A nanobody against a Bilophila HTH merR-type domain-containing protein

A tryptophan sits on one of the target's helices, in a site that mixes hydrophobic side chains with glutamates and takes in neighbouring loops. The target is an HTH merR-type domain-containing protein from Bilophila, possibly a single domain of it, and the binder is a nanobody (VHH). Every structure and binding effect described here is inferred by computation, not observed.

Target: MNARTYRGYTLSEAQSELQVWKAAKRYAAVGKSYTVGTRSLTRYDLGEINREIAFFSDIVDTLGGASRGPVRVQGVVIR

Starting nanobody: QVQLVESGGGLVQAGGSLRLSCAASESISDFINMGWFRQAPGPEREFVATIVLVFGFTYYRNSVKGRFTISRDNAKNTVYLQMNNMKPEDTAVYYCAASNSLKSSRAEYYDYWGQGTQVTVSS

Structure prediction before any mutation:
């Protein structure tokens, strides 16, 4: 049985990517530039970072919402 | 020209430990990511671990969490993979990779690759 994917990612892959992009947003939002020895974060503006967060968030929501759910108890409301 | 050279592969008994090294010909602070992939017989290189060098974050394939640790030494331009409690399923050629992208979970995101080092775990 193949692992479930959405847009080419498994849940685990998308969760890992989402963590990285959220960290990038935190550094970008406080105006930090890690340009000393690494010019790499200056190549990603906040718009790009937000688009990647949205992309991986959608994958996580889609695959996480479709994961094996709890057994539903039918016909009983516990108050 | 960026060169990555893996070392430290070999034969290890199940339950044993092995430490891989990946030496870069240039400063590793020039990359966003460095990581390890592995290939058992089959078509695809499997993600093992990555270190997001600009943040110092690490993340791992689920099957190696708690057993493997990726780390770096900037002064030596080297990234390490400490592999503990090894299992026969860990047998593969291990590749070091580096990229200038924050995307890190898939082999196609990496621009530079080493030639690989064989790791064999006997039962």
């Amino acid at each position: 049985m193949n692992a479930r994917t959405y847009r080419g990612y498994t849940l685990s892959e998308a969760q890992s990517e989402l963590q990285v992009w959220k960290a990038a947003k935190r550094y970008a939002a406080v105006g930090k530039s890690y340009t000393v020895g690494t010019r790499s974060l200056t190549r990603y503006d906040l718009g790009e970072i937000n688009r990647e967060i949205a992309f991986f968030s959608d994958i996580v929501d889609t695959l996480g919402g479709a994961s094996r759910g709890p057994v539903r108890v039918q016909g009983v409301v516990i108050r | 020209q960026v060169q990555l050279v893996e070392s430290g592969g070999g034969l290890v008994q199940a339950g044993g430990s092995l430490r891989l090294s990946c030496a870069a010909s240039e400063s590793i602070s020039d990359f966003i990511n460095m990581g390890w992939f592995r290939q058992a017989p089959g078509p695809e290189r499997e993600f093992v671990a990555t270190i997001v060098l600009v943040f110092g974050f690490t993340y791992y394939r689920n099957s190696v969490k708690g057993r493997f640790t990726i780390s770096r030494d900037n002064a030596k331009n080297t990234v390490y993979l400490q592999m503990n409690n090894m299992k026969p399923e860990d047998t593969a050629v291990y590749y070091c990779a580096a990229s200038n992208s924050l995307k890190s979970s898939r082999a196609e995101y990496y621009d530079y690759w080493g030639q690989g080092t064989q790791v064999t775990v006997s039962s």

Numbering runs sequentially along each chain, with no antibody scheme. Each variant is built on and compared with the incumbent, the best design so far. Replacements are always in the binder, and the residues they contact belong to the target.

Variant 1. L102→V shortens a CDR3 leucine that rests against target V20, W21, L41 and Y44 and makes a backbone hydrogen bond to Y44. The variant is inferior by the score. No reliable pose emerges, perhaps because valine cannot reach across this hydrophobic patch.

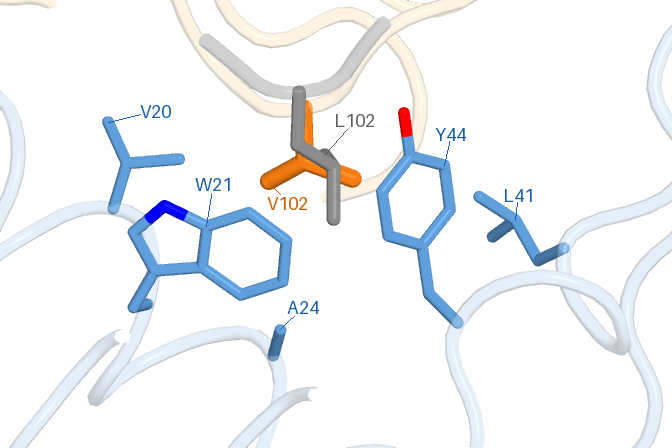
L102→V beside target V20, W21, L41 and Y44, with the old side chain gray, the new one orange and the target's residues blue. Dashes in these pictures mark polar contacts in a single prediction; a bond that most other predictions lack is treated as absent in the text.

Variant 2. S105→N replaces a CDR3 serine that touches E13 and E17, hydrogen-bonding to E17 through both side chain and backbone. The score is essentially unchanged, and the incumbent stays. Asparagine keeps the backbone bond and trades the other for one to the E13 backbone, apparently an even exchange.

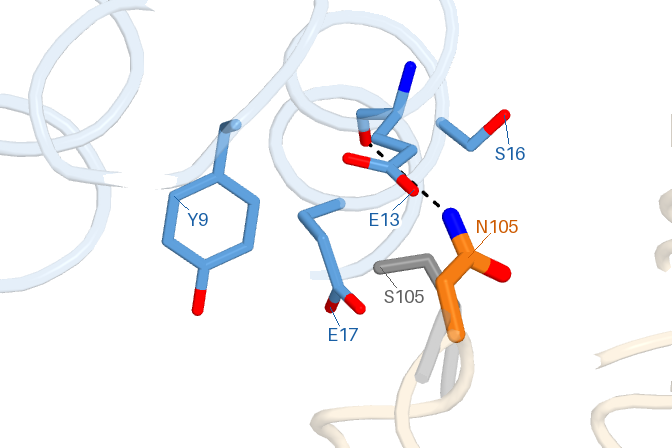
S105→N near target E13, S16 and E17.

Variant 3. S101→F enlarges a CDR3 residue that only grazes R43 and Y44. The variant is level with the incumbent and is not kept. Its pose is uncertain, so contacts offer no explanation.

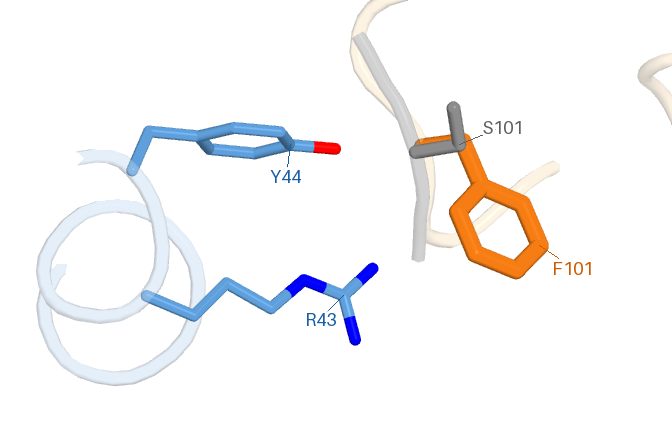
S101→F near target R43 and Y44.

Variant 4. S104→F changes a CDR3 serine whose only contact is a backbone hydrogen bond to E17. By the score this is far superior, and it becomes the incumbent. The bond survives while the ring lies against S16, E17 and V20, probably burying helix surface that serine left open.

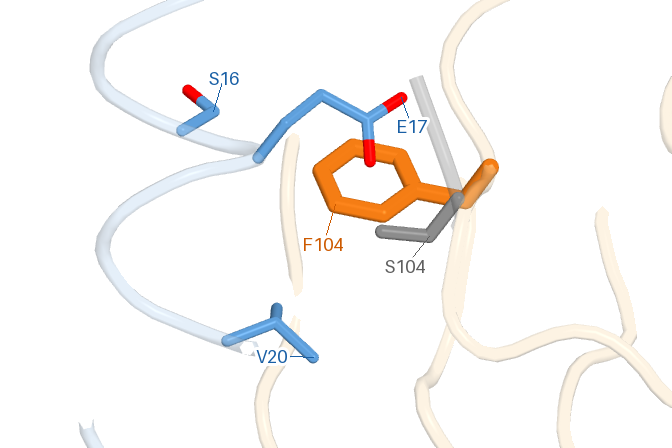
S104→F with target S16, E17 and V20.

Variant 5. S101→V, L102→Y and F104→L alter a residue that brushes Y44, the leucine on the W21 patch and the ring over V20. The combination is far inferior by the score. It has no dependable pose. Disturbing two hydrophobic contacts is a plausible cause, but the replacements cannot be separated.

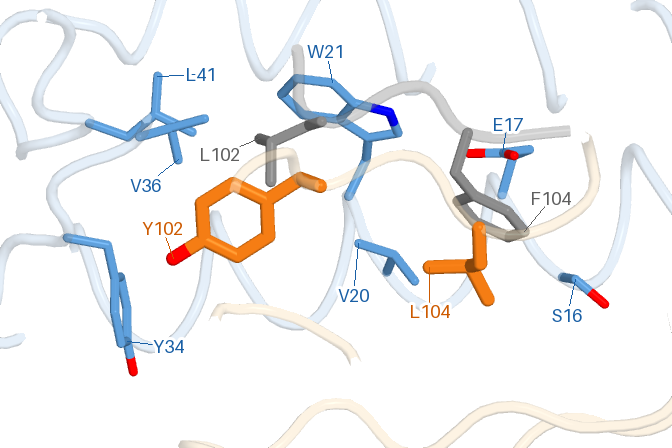
L102→Y and F104→L among target S16, E17, V20, W21 and L41.

Variant 6. S29→I changes a CDR1 residue with no steady contact, F57→W a CDR2 ring against A23, and L102→Y the leucine on the W21 patch. Again the result is far inferior, with no trustworthy pose. Tyrosine at 102, shared with variant 5, may crowd the patch, though it is never tested alone.

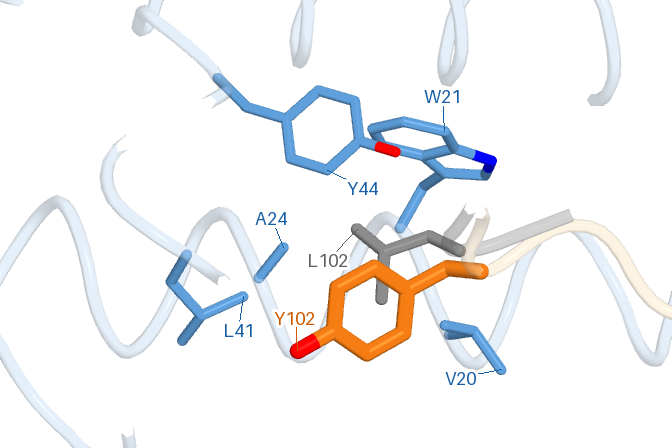
L102→Y laid onto the earlier design's pose, with target V20, W21, L41 and Y44.

Variant 7. Y109→F removes the hydroxyl from a CDR3 tyrosine that hydrogen-bonds to target Y9. The score hardly moves, and tyrosine stays. Phenylalanine leans on Y9 instead, suggesting that ring contact can stand in for the bond.

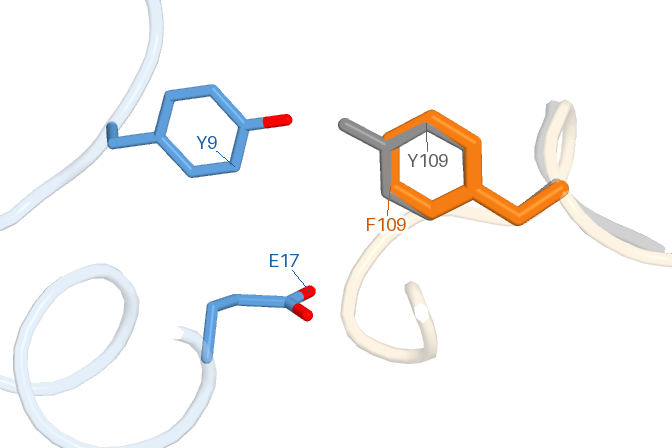
Y109→F near target Y9 and E17.

Variant 8. L102→F, S105→I and Y109→F replace the leucine on the W21 patch, the serine bonded to E17 and the tyrosine bonded to Y9. Together they are inferior by the score. F102 reaches A24 but loses L41 and the Y44 backbone bond. I105 adds contact with Y9 but gives up the side-chain bond to E17, and F109 only skims Y9. Binder V54 and F55 also leave L41, V54 now meeting V36, and N100 loses its backbone bond to R43. Since Y109→F alone is neutral, the other two replacements are likelier causes.

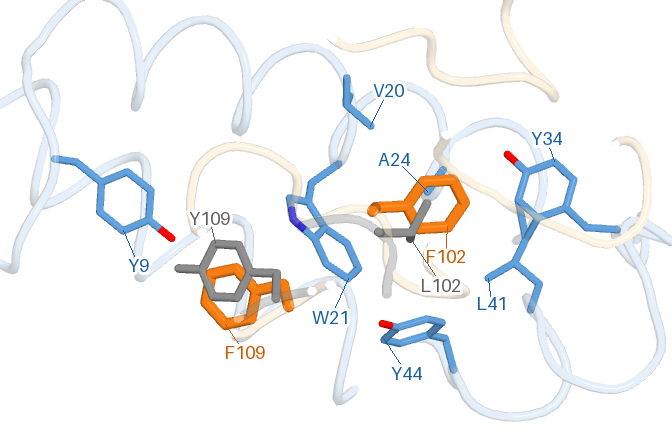
L102→F and Y109→F with target Y9, V20, W21, A24, L41 and Y44.

Variant 9. F57→L, N100→L and F104→Y change the ring against A23, a CDR3 asparagine that touches R43 and bonds to it through the backbone, and the ring over V20. The score puts this variant far below the incumbent. L57 scarcely reaches A23, L100 keeps only the backbone bond, and Y104 retains phenylalanine's contacts. These modest differences do not explain so large a drop.

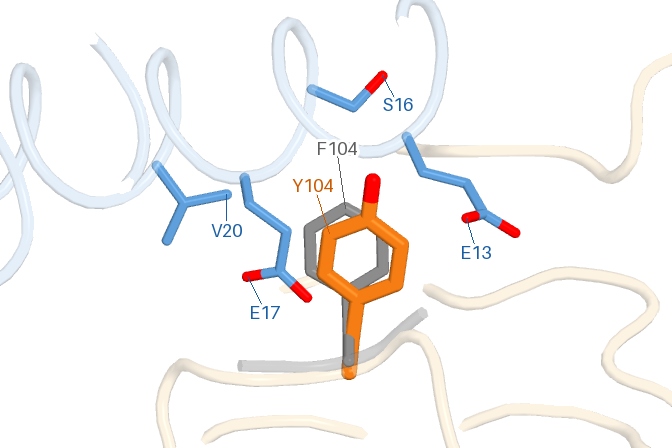
F104→Y near target S16, E17 and V20.

Variant 10. K103→R replaces a CDR3 lysine that lies against E17, W21 and F56 and forms a salt bridge with E52. The variant is superior by the score and takes over as incumbent. Arginine keeps the bridge, W21 and F56, and exchanges E17 for target F55. Its flat, charged guanidinium likely suits aromatic rings beside a carboxylate. Elsewhere, binder R106 gains contacts with R7 and G8, while binder D30 loses a salt bridge to R39.

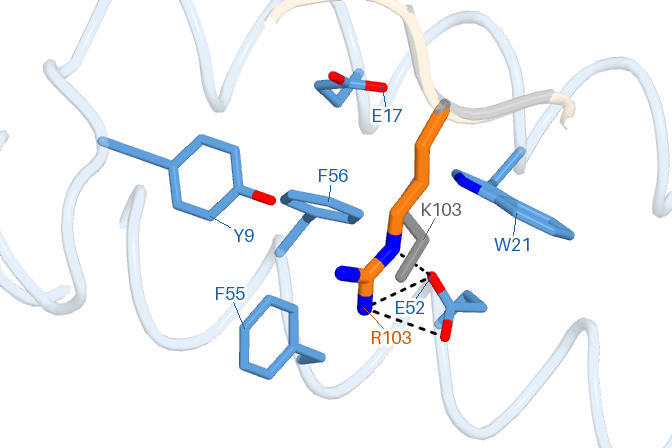
K103→R with target W21, E52, F55 and F56.

Variant 11. R103→P puts proline in place of the arginine that spans the aromatic cluster and E52. This is far inferior by the score. Proline touches E48 and E52 without a salt bridge, and the pose shifts, with binder I32, V52 and F55 leaving S40, V20 and A23. Lost charge and reach, along with a constrained backbone, probably unseat the loop.

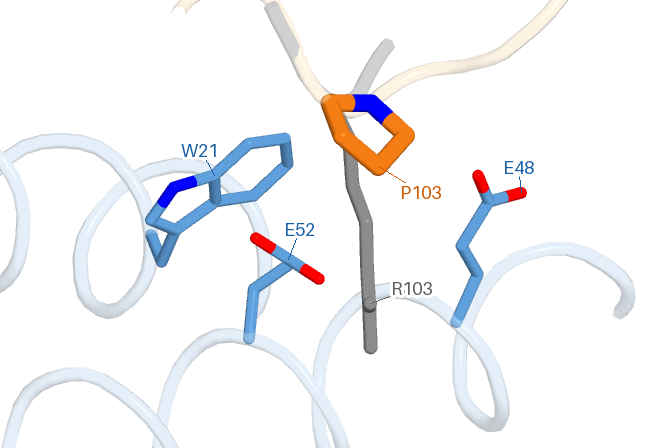
R103→P with the old binder laid onto the new pose, near target W21, E48 and E52.

Variant 12. In CDR1, S29→Y changes a serine that grazes G37, and I32→L a residue against S40. In CDR3, R106→W replaces an arginine that lies on G8 and Y9 and hydrogen-bonds to the R7 and G8 backbones. The trio proves superior by the score and is carried forward. Y29 meets V36, L32 adds Y44 to S40, and W106 keeps the G8 and Y9 contacts but not the R7 bond. Broader packing on the target's loops may account for the gain, though no single replacement can be credited.

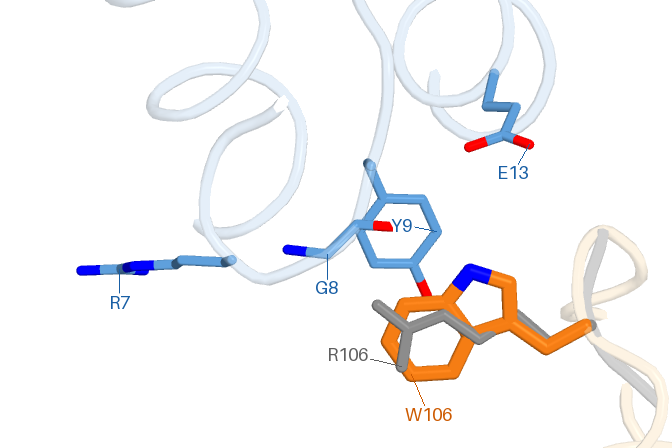
R106→W along target R7, G8 and Y9.

Variant 13. R103→L puts an uncharged side chain where arginine meets target W21, F55, F56 and E52. The variant ranks far inferior by the score. No credible pose is found, suggesting that hydrophobicity cannot substitute for a long side chain paired with E52.

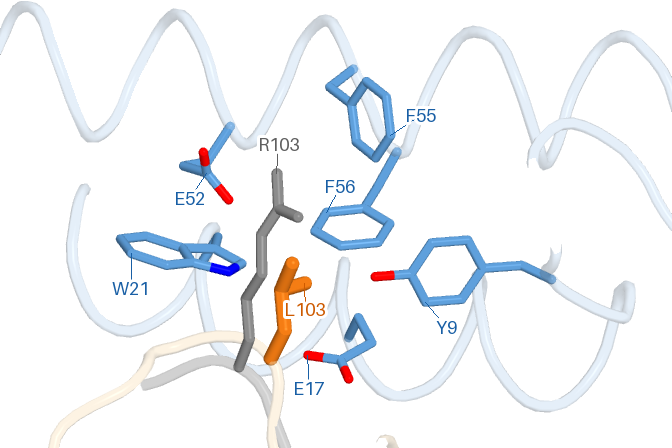
R103→L laid onto the earlier design's pose, with target W21, E52, F55 and F56.

Variant 14. V54→R, S101→M and F104→N alter a CDR2 valine against G37, the serine that brushes Y44 and the ring over V20. By the score, the result is far inferior. R54 and M101 make only glancing contact with L41 and Y44 respectively, N104 keeps just its backbone bond, and R103 loses target F55. Removing the ring plausibly undoes the gain of variant 4, although the other replacements may contribute.

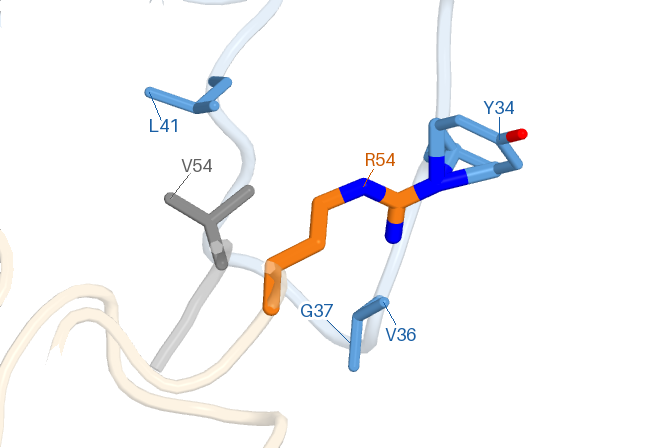
V54→R near target V36, G37 and L41.

Variant 15. F104→Y, now alone, adds a hydroxyl to the ring against S16, E17 and V20. It is far inferior by the score. Tyrosine keeps S16, E17 and the backbone bond but loses V20. The hydroxyl may be hard to accommodate against the helix, which could also explain variant 9, although V20 contact persists there.

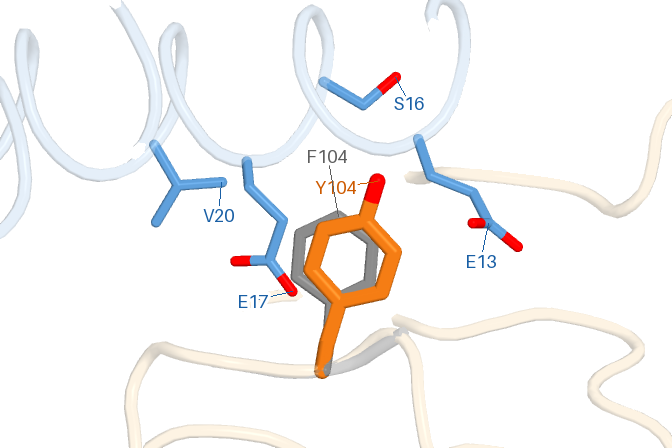
F104→Y with target E13, S16, E17 and V20.

Variant 16. V54→T, R103→S and Y109→S replace the valine against G37, the arginine bridging to E52 and the tyrosine bonded to Y9. The incumbent is far superior by the score. T54 and S103 retain only faint contacts, and S109 has no steady one. Losing the arginine is a likely cause, given variants 11 and 13, but is not isolated here.

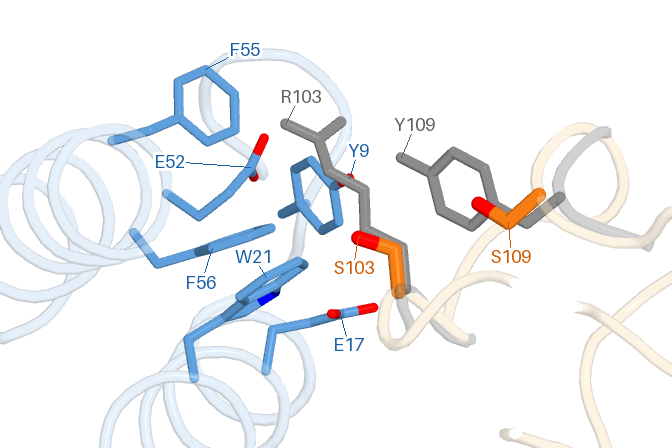
R103→S and Y109→S with target Y9, W21, E52, F55 and F56.

Variant 17. F57→L, on its own, shrinks the CDR2 ring against A23. The score is about the same, so the incumbent stands. Leucine hardly reaches A23 and binder V54 loses G37, suggesting that both contacts are peripheral.

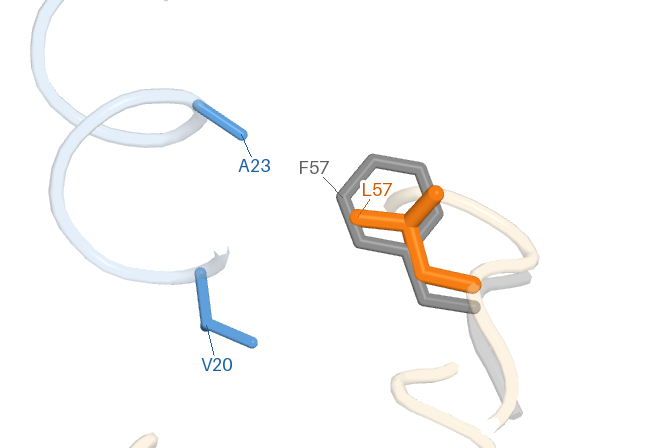
F57→L near target V20 and A23.

The best design is variant 12, which carries S29→Y, I32→L, K103→R, S104→F and R106→W. It is far superior to the start by the score, and its interface is predicted with confidence.

Final nanobody: QVQLVESGGGLVQAGGSLRLSCAASESIYDFLNMGWFRQAPGPEREFVATIVLVFGFTYYRNSVKGRFTISRDNAKNTVYLQMNNMKPEDTAVYYCAASNSLRFSWAEYYDYWGQGTQVTVSS

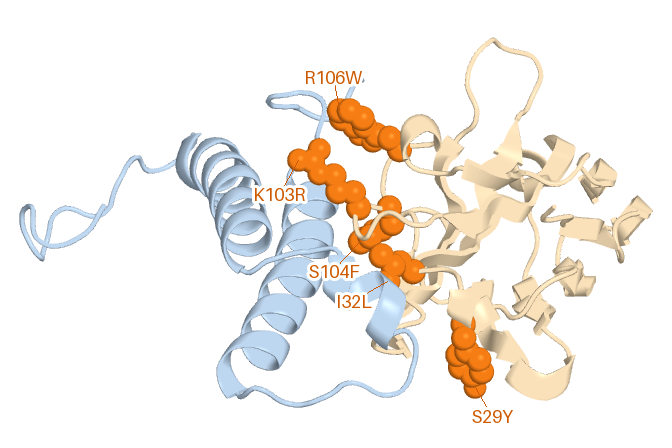
The whole final complex, with the target pale blue, the binder pale orange and the side chains that differ from the start as orange spheres.

The predictions favor an interface carried by binder positions 102 to 104 in CDR3. They prefer leucine at 102 against target V20, W21 and Y44. Position 103 needs a long, positive side chain, arginine over lysine, to pair with target E52 and lie against target W21, F55 and F56. Position 104 favors phenylalanine over target S16, E17 and V20.

Around this core, binder V52, F55 and Y59 cover the same helix, and Y29, L32 and W106 are favored as a group for reaching the target's loops and S40. There is room for asparagine at 105, phenylalanine at 109 or leucine at 57, each without predicted gain. The predictions argue against shortening 102 to valine, removing the charge at 103 or adding a hydroxyl to the ring at 104. They also disfavor aromatic rings at 102, though only on evidence from combined replacements.